# Mutating an antibody Fv against a DUF4783 domain

A protein surface built mostly from strands poses an awkward chemical problem. On this DUF4783 domain-containing protein from Bacteroidota, the site mixed charged and polar side chains with aromatic and aliphatic ones. A binder had to cover the greasy patches without leaving polar groups buried and unpaired.

Target sequence: MKQILTLLVVFFAYTAYSQNTEALISGLKNGSAAAVAKHFEANIELTLGKNSSAYSKQQAEAVLRNYFTKNSVKGFELKHQGTSPEGSKYLVGTLQTANGNFNTYAYGKAANGMFLVRELRIEE

Starting Fv: VH: QVQLQQSGAELVKPGASVKLSCKASGYTFTSHTIYWVKQRPGQGLEWIGEINPGSDYTNFNEKFKSKATLTVDKSSSTAYMQLSSLTSEDSAVYYCTRSGDGTYWGQGTLVTVSA VL: DIQMTQSPASLSVSVGETVTITCRASENIKRYLAWYQQKQGKSPQLLVYAAHFLEDGVPSRFSGSGSGTQYSLKINSLQSEDFGSYYCQHFSVYTSTFGGGTKLEIK

All structures and binding effects here were inferred by computation, and none was observed experimentally. Binder residues carry HC (heavy chain) or LC (light chain), numbered sequentially along each chain, while unprefixed residues belong to the target. Each candidate was compared with its parent, the best design up to that point.

## LC Y49N and LC V93T

The predicted binding verdict on LC Y49N with LC V93T was much worse. Framework residue LC Tyr49 had rested against His80, Tyr90 and Val92, and LC Val93 in CDR-L3 against Thr94, Asn101, Phe102 and Asn103. The candidate could not be placed reliably. Both mutations traded nonpolar surface for polar groups, so either could have been responsible.

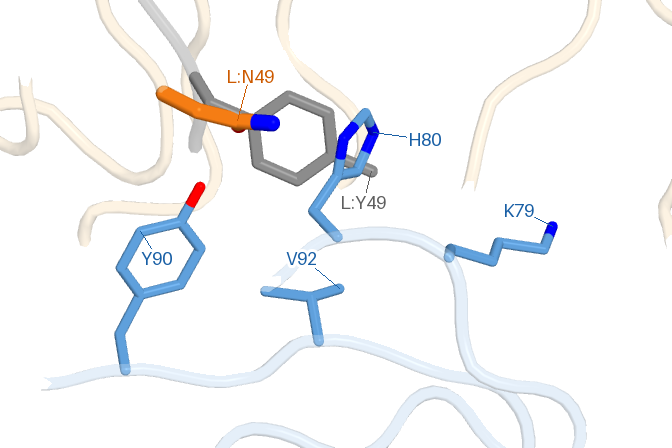
LC Y49N near target Lys79, His80, Tyr90 and Val92, with the old side chain gray, the new one orange and target residues blue. Here and below, any dashes link polar atoms that lie close in one sampled model; some don't hold up in repeat predictions, and the text doesn't count them.

## HC S99G and LC F53V

HC S99G with LC F53V rendered the binder far less potent in the prediction. HC Ser99 in CDR-H3 had hydrogen-bonded to Glu77, while LC Phe53 in CDR-L2 lay against Tyr90, Tyr105 and Tyr107. No dependable pose emerged. Glycine lacks the hydroxyl and valine covers less than a ring, but their effects were not separated.

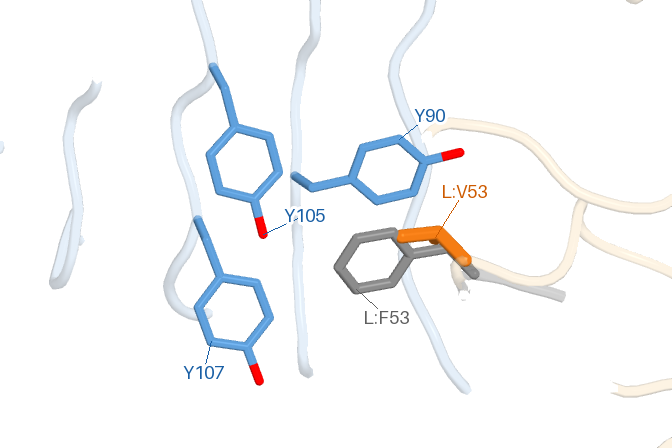
LC F53V, overlaid on the parent's pose, with target Tyr90, Tyr105 and Tyr107.

## LC V93L

LC V93L was expected to weaken the complex greatly. The valine had fitted against Thr94 and the Asn101 to Asn103 stretch, whereas leucine gave no trustworthy pose. Since both are hydrophobic, shape was the likelier problem: leucine is longer and branches farther from the backbone.

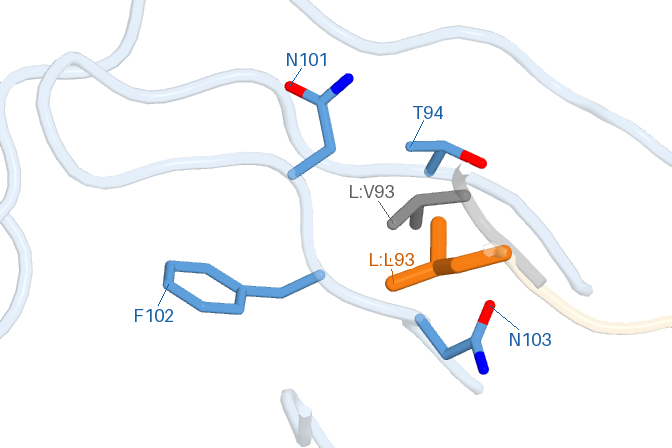
LC V93L with target Thr94, Asn101, Phe102 and Asn103.

## HC T103I

In this model, HC T103I appeared to leave the binder better at binding. The CDR-H3 threonine had only grazed His80, while isoleucine settled against it, plausibly by offering the ring more hydrocarbon surface. HC Ser99 also gained contact with Lys79 and lost its hydrogen bond to Glu77. This candidate became the parent.

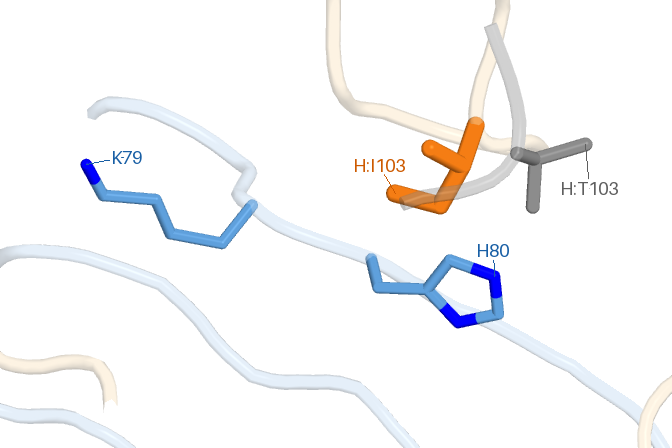
HC T103I with target Lys79 and His80.

## HC G100T

For HC G100T, the computed verdict was a steep decline. HC Gly100 in CDR-H3 had formed a backbone-to-backbone hydrogen bond with Lys79, and the threonine version had no reliable placement. Such a close main-chain approach may have left no room for a side chain.

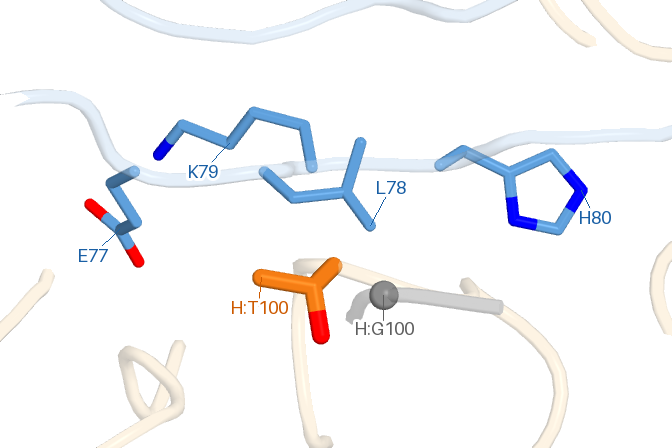
HC G100T with target Glu77, Leu78, Lys79 and His80.

## LC Y32R and LC S92N

LC Y32R with LC S92N made the binder much less potent, as modelled. LC Tyr32 in CDR-L1 had contacted Val92, Asn103 and Glu123 and hydrogen-bonded to that glutamate, while LC Ser92 in CDR-L3 only brushed Asn103. The pose became uncertain. Losing the well-connected ring was the more obvious suspect, though this pair could not establish that.

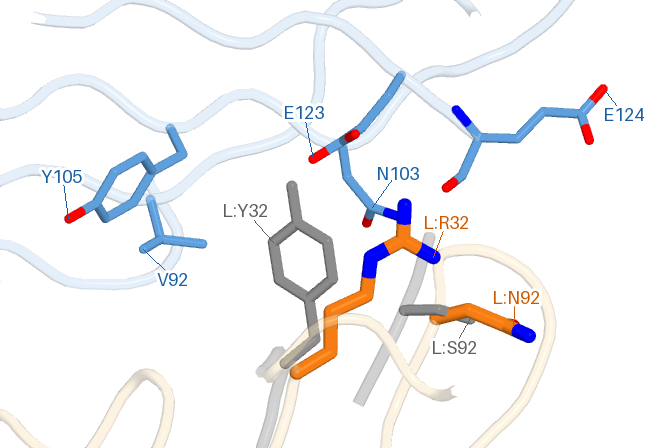
LC Y32R and LC S92N, overlaid on the parent's pose, with target Val92, Asn103, Tyr105, Glu123 and Glu124.

## LC V93G

A much weaker complex was expected from LC V93G. Besides its packing contacts, the parent's valine made a backbone hydrogen bond to Asn103. Glycine removed the side chain and yielded no credible pose. With leucine also disfavored, the position seemed to need a particular size and shape.

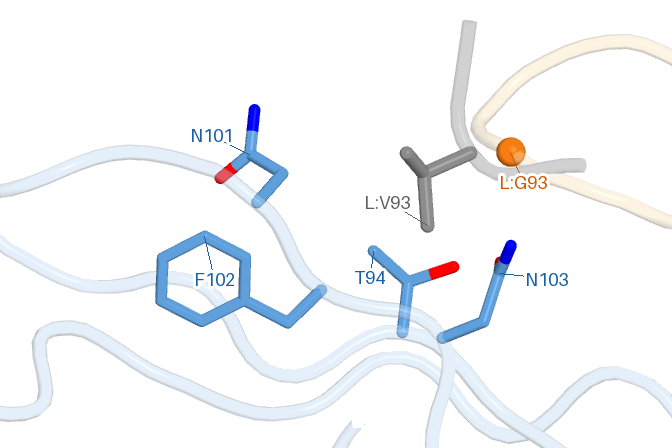
LC V93G with target Thr94, Asn101, Phe102 and Asn103.

## HC G102L and LC Y94S

In the model, HC G102L with LC Y94S left the binder far worse at binding. HC Gly102 in CDR-H3 had lightly touched His80, and LC Tyr94 in CDR-L3 had hydrogen-bonded to the Asn101 backbone. The complex could not be modelled with confidence. Leucine may have crowded the loop, or serine may have been too short to reach Asn101.

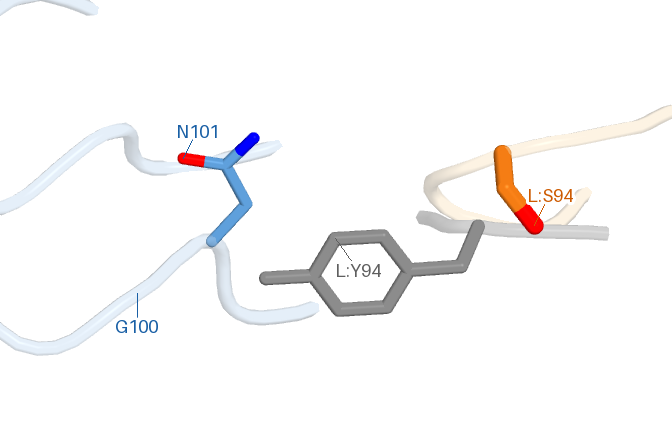
LC Y94S with target Gly100 and Asn101.

## HC G100R and LC K30D

The predicted verdict on HC G100R with LC K30D was sharply negative. HC Gly100 had paired with the Lys79 backbone, and LC Lys30 in CDR-L1 had skimmed Glu123 and Glu124. No convincing arrangement was found. Crowding by arginine and repulsion between aspartate and the glutamates were both plausible causes.

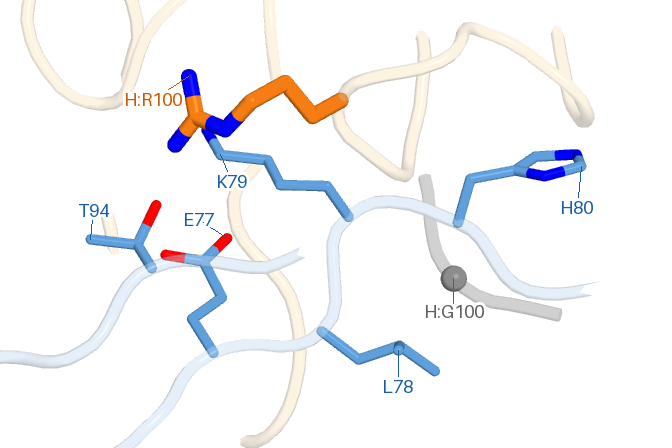
HC G100R, overlaid on the parent's pose, with target Glu77, Leu78, Lys79, His80 and Thr94.

## HC H32S and LC S92N

HC H32S with LC S92N rendered the binder far more potent in the prediction. HC His32 in CDR-H1 had grazed Glu77 and Leu78, and serine kept only the slight Glu77 contact. LC position 92 went from brushing Asn103 to making a backbone hydrogen bond to Lys79. LC Phe91 shifted from Val92 to Lys79, and LC Val93 lost its backbone bond to Asn103.

A better fit around Lys79 may explain the gain, but neither mutation was tested alone. LC S92N had also accompanied LC Y32R, so it was no guarantee of improvement. Both mutations were carried into the new parent.

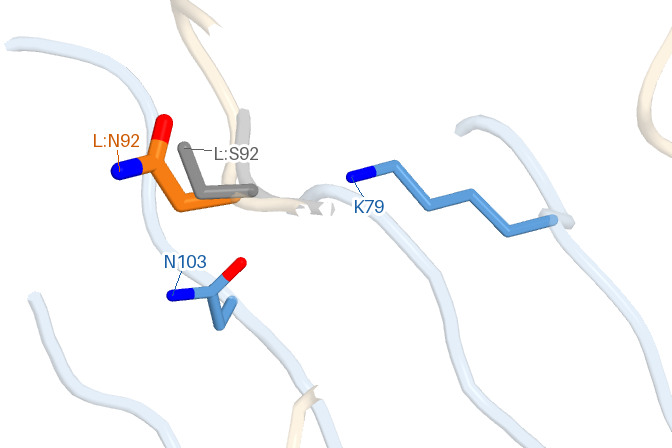
LC S92N with target Lys79 and Asn103.

## HC N52K

HC N52K was expected to leave the complex about as strong as before. In CDR-H2, the asparagine's hydrogen bond to Glu77 became a lysine salt bridge, and LC Phe91 regained contact with Val92. The cost of desolvating the charges may have offset their attraction. The parent was kept.

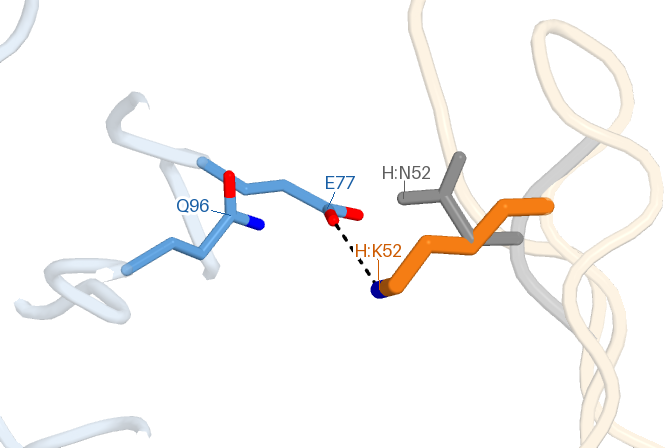
HC N52K with target Glu77 and Gln96.

## HC G102Q and HC I103H

In this model, HC G102Q with HC I103H appeared to make binding worse. HC Gly102 had made a backbone hydrogen bond to His80, which glutamine merely grazed. HC His103 still leaned on His80, as isoleucine had. HC Asp101 lost a hydrogen bond to Gln81, while LC Val93 recovered its bond to Asn103. This suggested a disturbed CDR-H3, without showing which mutation caused it.

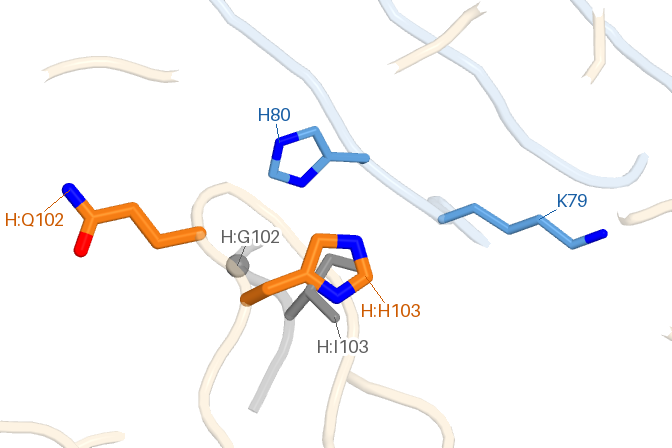
HC I103H and HC G102Q with target Lys79 and His80.

## HC G100E and LC F91W

The computed verdict on HC G100E with LC F91W was much poorer binding. HC Gly100's backbone bonds to Lys79 and His80 gave way to glancing contacts with Leu78, Lys79 and His80. The CDR-L3 tryptophan only skimmed Val92, where phenylalanine had rested on Lys79.

LC Lys30 gained a salt bridge to Glu123, but HC Ser99 lost contact with Lys79, HC Asp101 its bond to Gln81, and LC Phe53 its contact with Tyr105. Added bulk at either position may have pried the interface open.

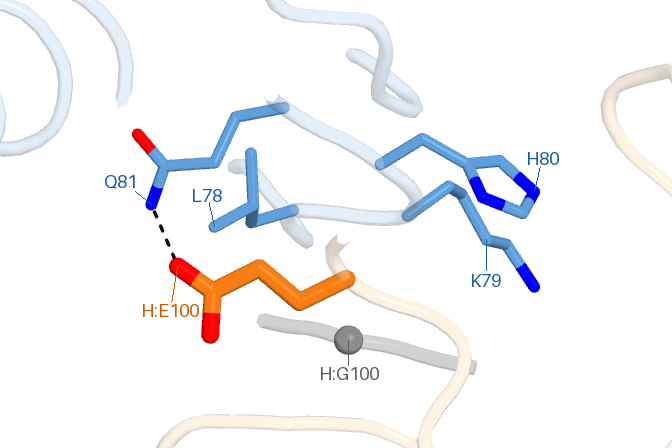
HC G100E with target Leu78, Lys79, His80 and Gln81.

## LC K30E

LC K30E made the binder far less potent, by prediction. The lysine had lain along Glu123 and hydrogen-bonded to the Glu124 backbone, while the glutamate version had no reliable pose. The mutation removed a side-chain donor and probably added repulsion at this acidic end of the target.

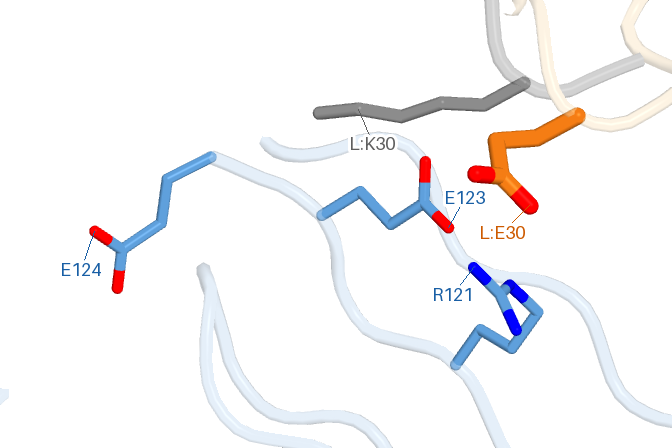
LC K30E with target Arg121, Glu123 and Glu124.

## LC Y32K

LC Y32K was expected to weaken the complex severely. In this parent, the tyrosine covered Val92, Asn103, Tyr105 and Glu123 and hydrogen-bonded to Glu123. Lysine produced no dependable placement. As with arginine earlier, a positive charge near Glu123 seemed a poor substitute for a broad ring with a hydroxyl.

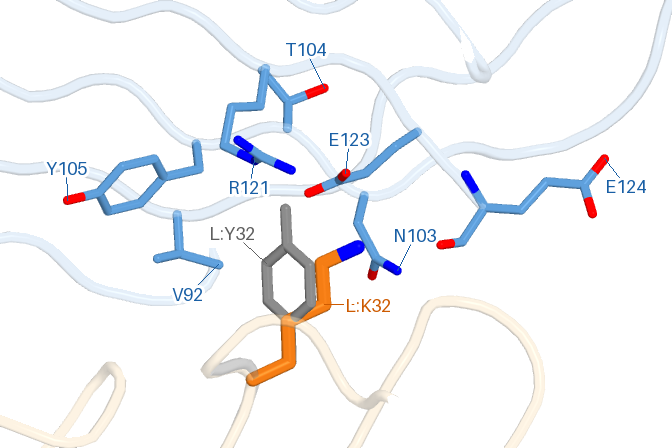
LC Y32K, overlaid on the parent's pose, with target Val92, Asn103, Tyr105, Arg121 and Glu123.

## LC Y32F and LC E55R

In the model, LC Y32F with LC E55R left the binder much worse off. Phenylalanine kept the ring but lacked LC Tyr32's hydroxyl for Glu123, while arginine replaced the CDR-L2 glutamate that had hydrogen-bonded to His80. The pose was unresolved, and the pairing left the hydroxyl's own importance unknown.

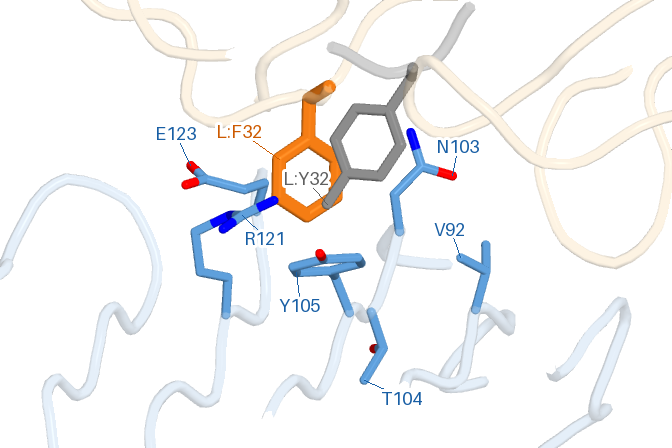
LC Y32F with target Val92, Asn103, Tyr105, Arg121 and Glu123.

## HC T33S and LC K30I

The predicted verdict on HC T33S with LC K30I was a large loss. HC Thr33 in CDR-H1 had held Glu77 through backbone and side-chain hydrogen bonds, and LC Lys30 had engaged Glu123 and Glu124. No trustworthy pose remained. Serine retains a hydroxyl whereas isoleucine cannot replace lysine's amine, so the latter change looked more suspect, although it was not isolated.

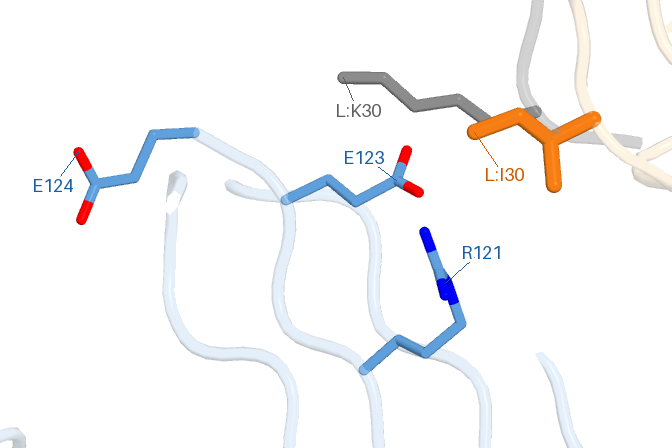
LC K30I with target Arg121, Glu123 and Glu124.

## What the predictions favored

The best design carried HC H32S, HC T103I and LC S92N. It had a confidently modelled interface and was predicted to bind far better than the starting Fv.

Final Fv: VH: QVQLQQSGAELVKPGASVKLSCKASGYTFTSSTIYWVKQRPGQGLEWIGEINPGSDYTNFNEKFKSKATLTVDKSSSTAYMQLSSLTSEDSAVYYCTRSGDGIYWGQGTLVTVSA VL: DIQMTQSPASLSVSVGETVTITCRASENIKRYLAWYQQKQGKSPQLLVYAAHFLEDGVPSRFSGSGSGTQYSLKINSLQSEDFGSYYCQHFNVYTSTFGGGTKLEIK

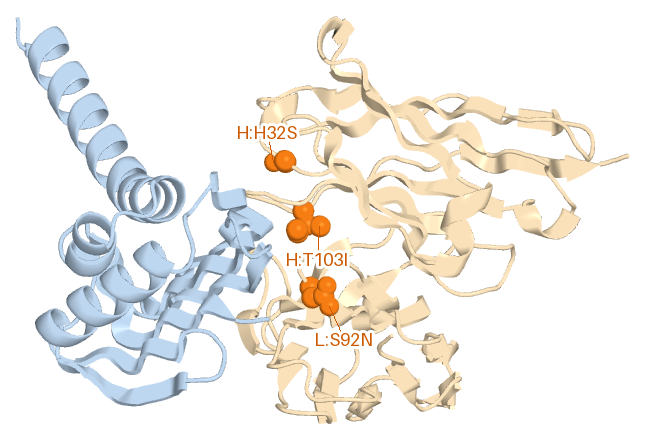
The whole final complex, with the target pale blue, the binder pale orange and the side chains that differ from the start as orange spheres.

Along the target's Glu77 to Gln81 strand, the predictions favored close backbone contact from HC Gly100 and HC Gly102, with hydrophobic HC Ile103 against His80. Polar partners completed this region: HC Thr33 and HC Asn52 for Glu77, LC Glu55 for His80 and HC Asp101 for Gln81. HC Ser32 and LC Asn92 were favored as a pair, with the latter joining LC Phe91 and HC Ser99 around Lys79.

Across the neighboring strands, the favored design kept aromatic LC Tyr32, LC Tyr49 and LC Phe53 over the patch around Tyr90, Val92 and Tyr105. It also kept compact, branched LC Val93 by Phe102, LC Tyr94 at Asn101, and a positive hydrogen-bond donor, LC Lys30, by Glu123 and Glu124.

The clearest changes to avoid were adding a side chain at HC Gly100, resizing LC Val93, making LC Lys30 acidic and exchanging LC Tyr32 for a basic residue. An added salt bridge was not enough to improve predicted binding.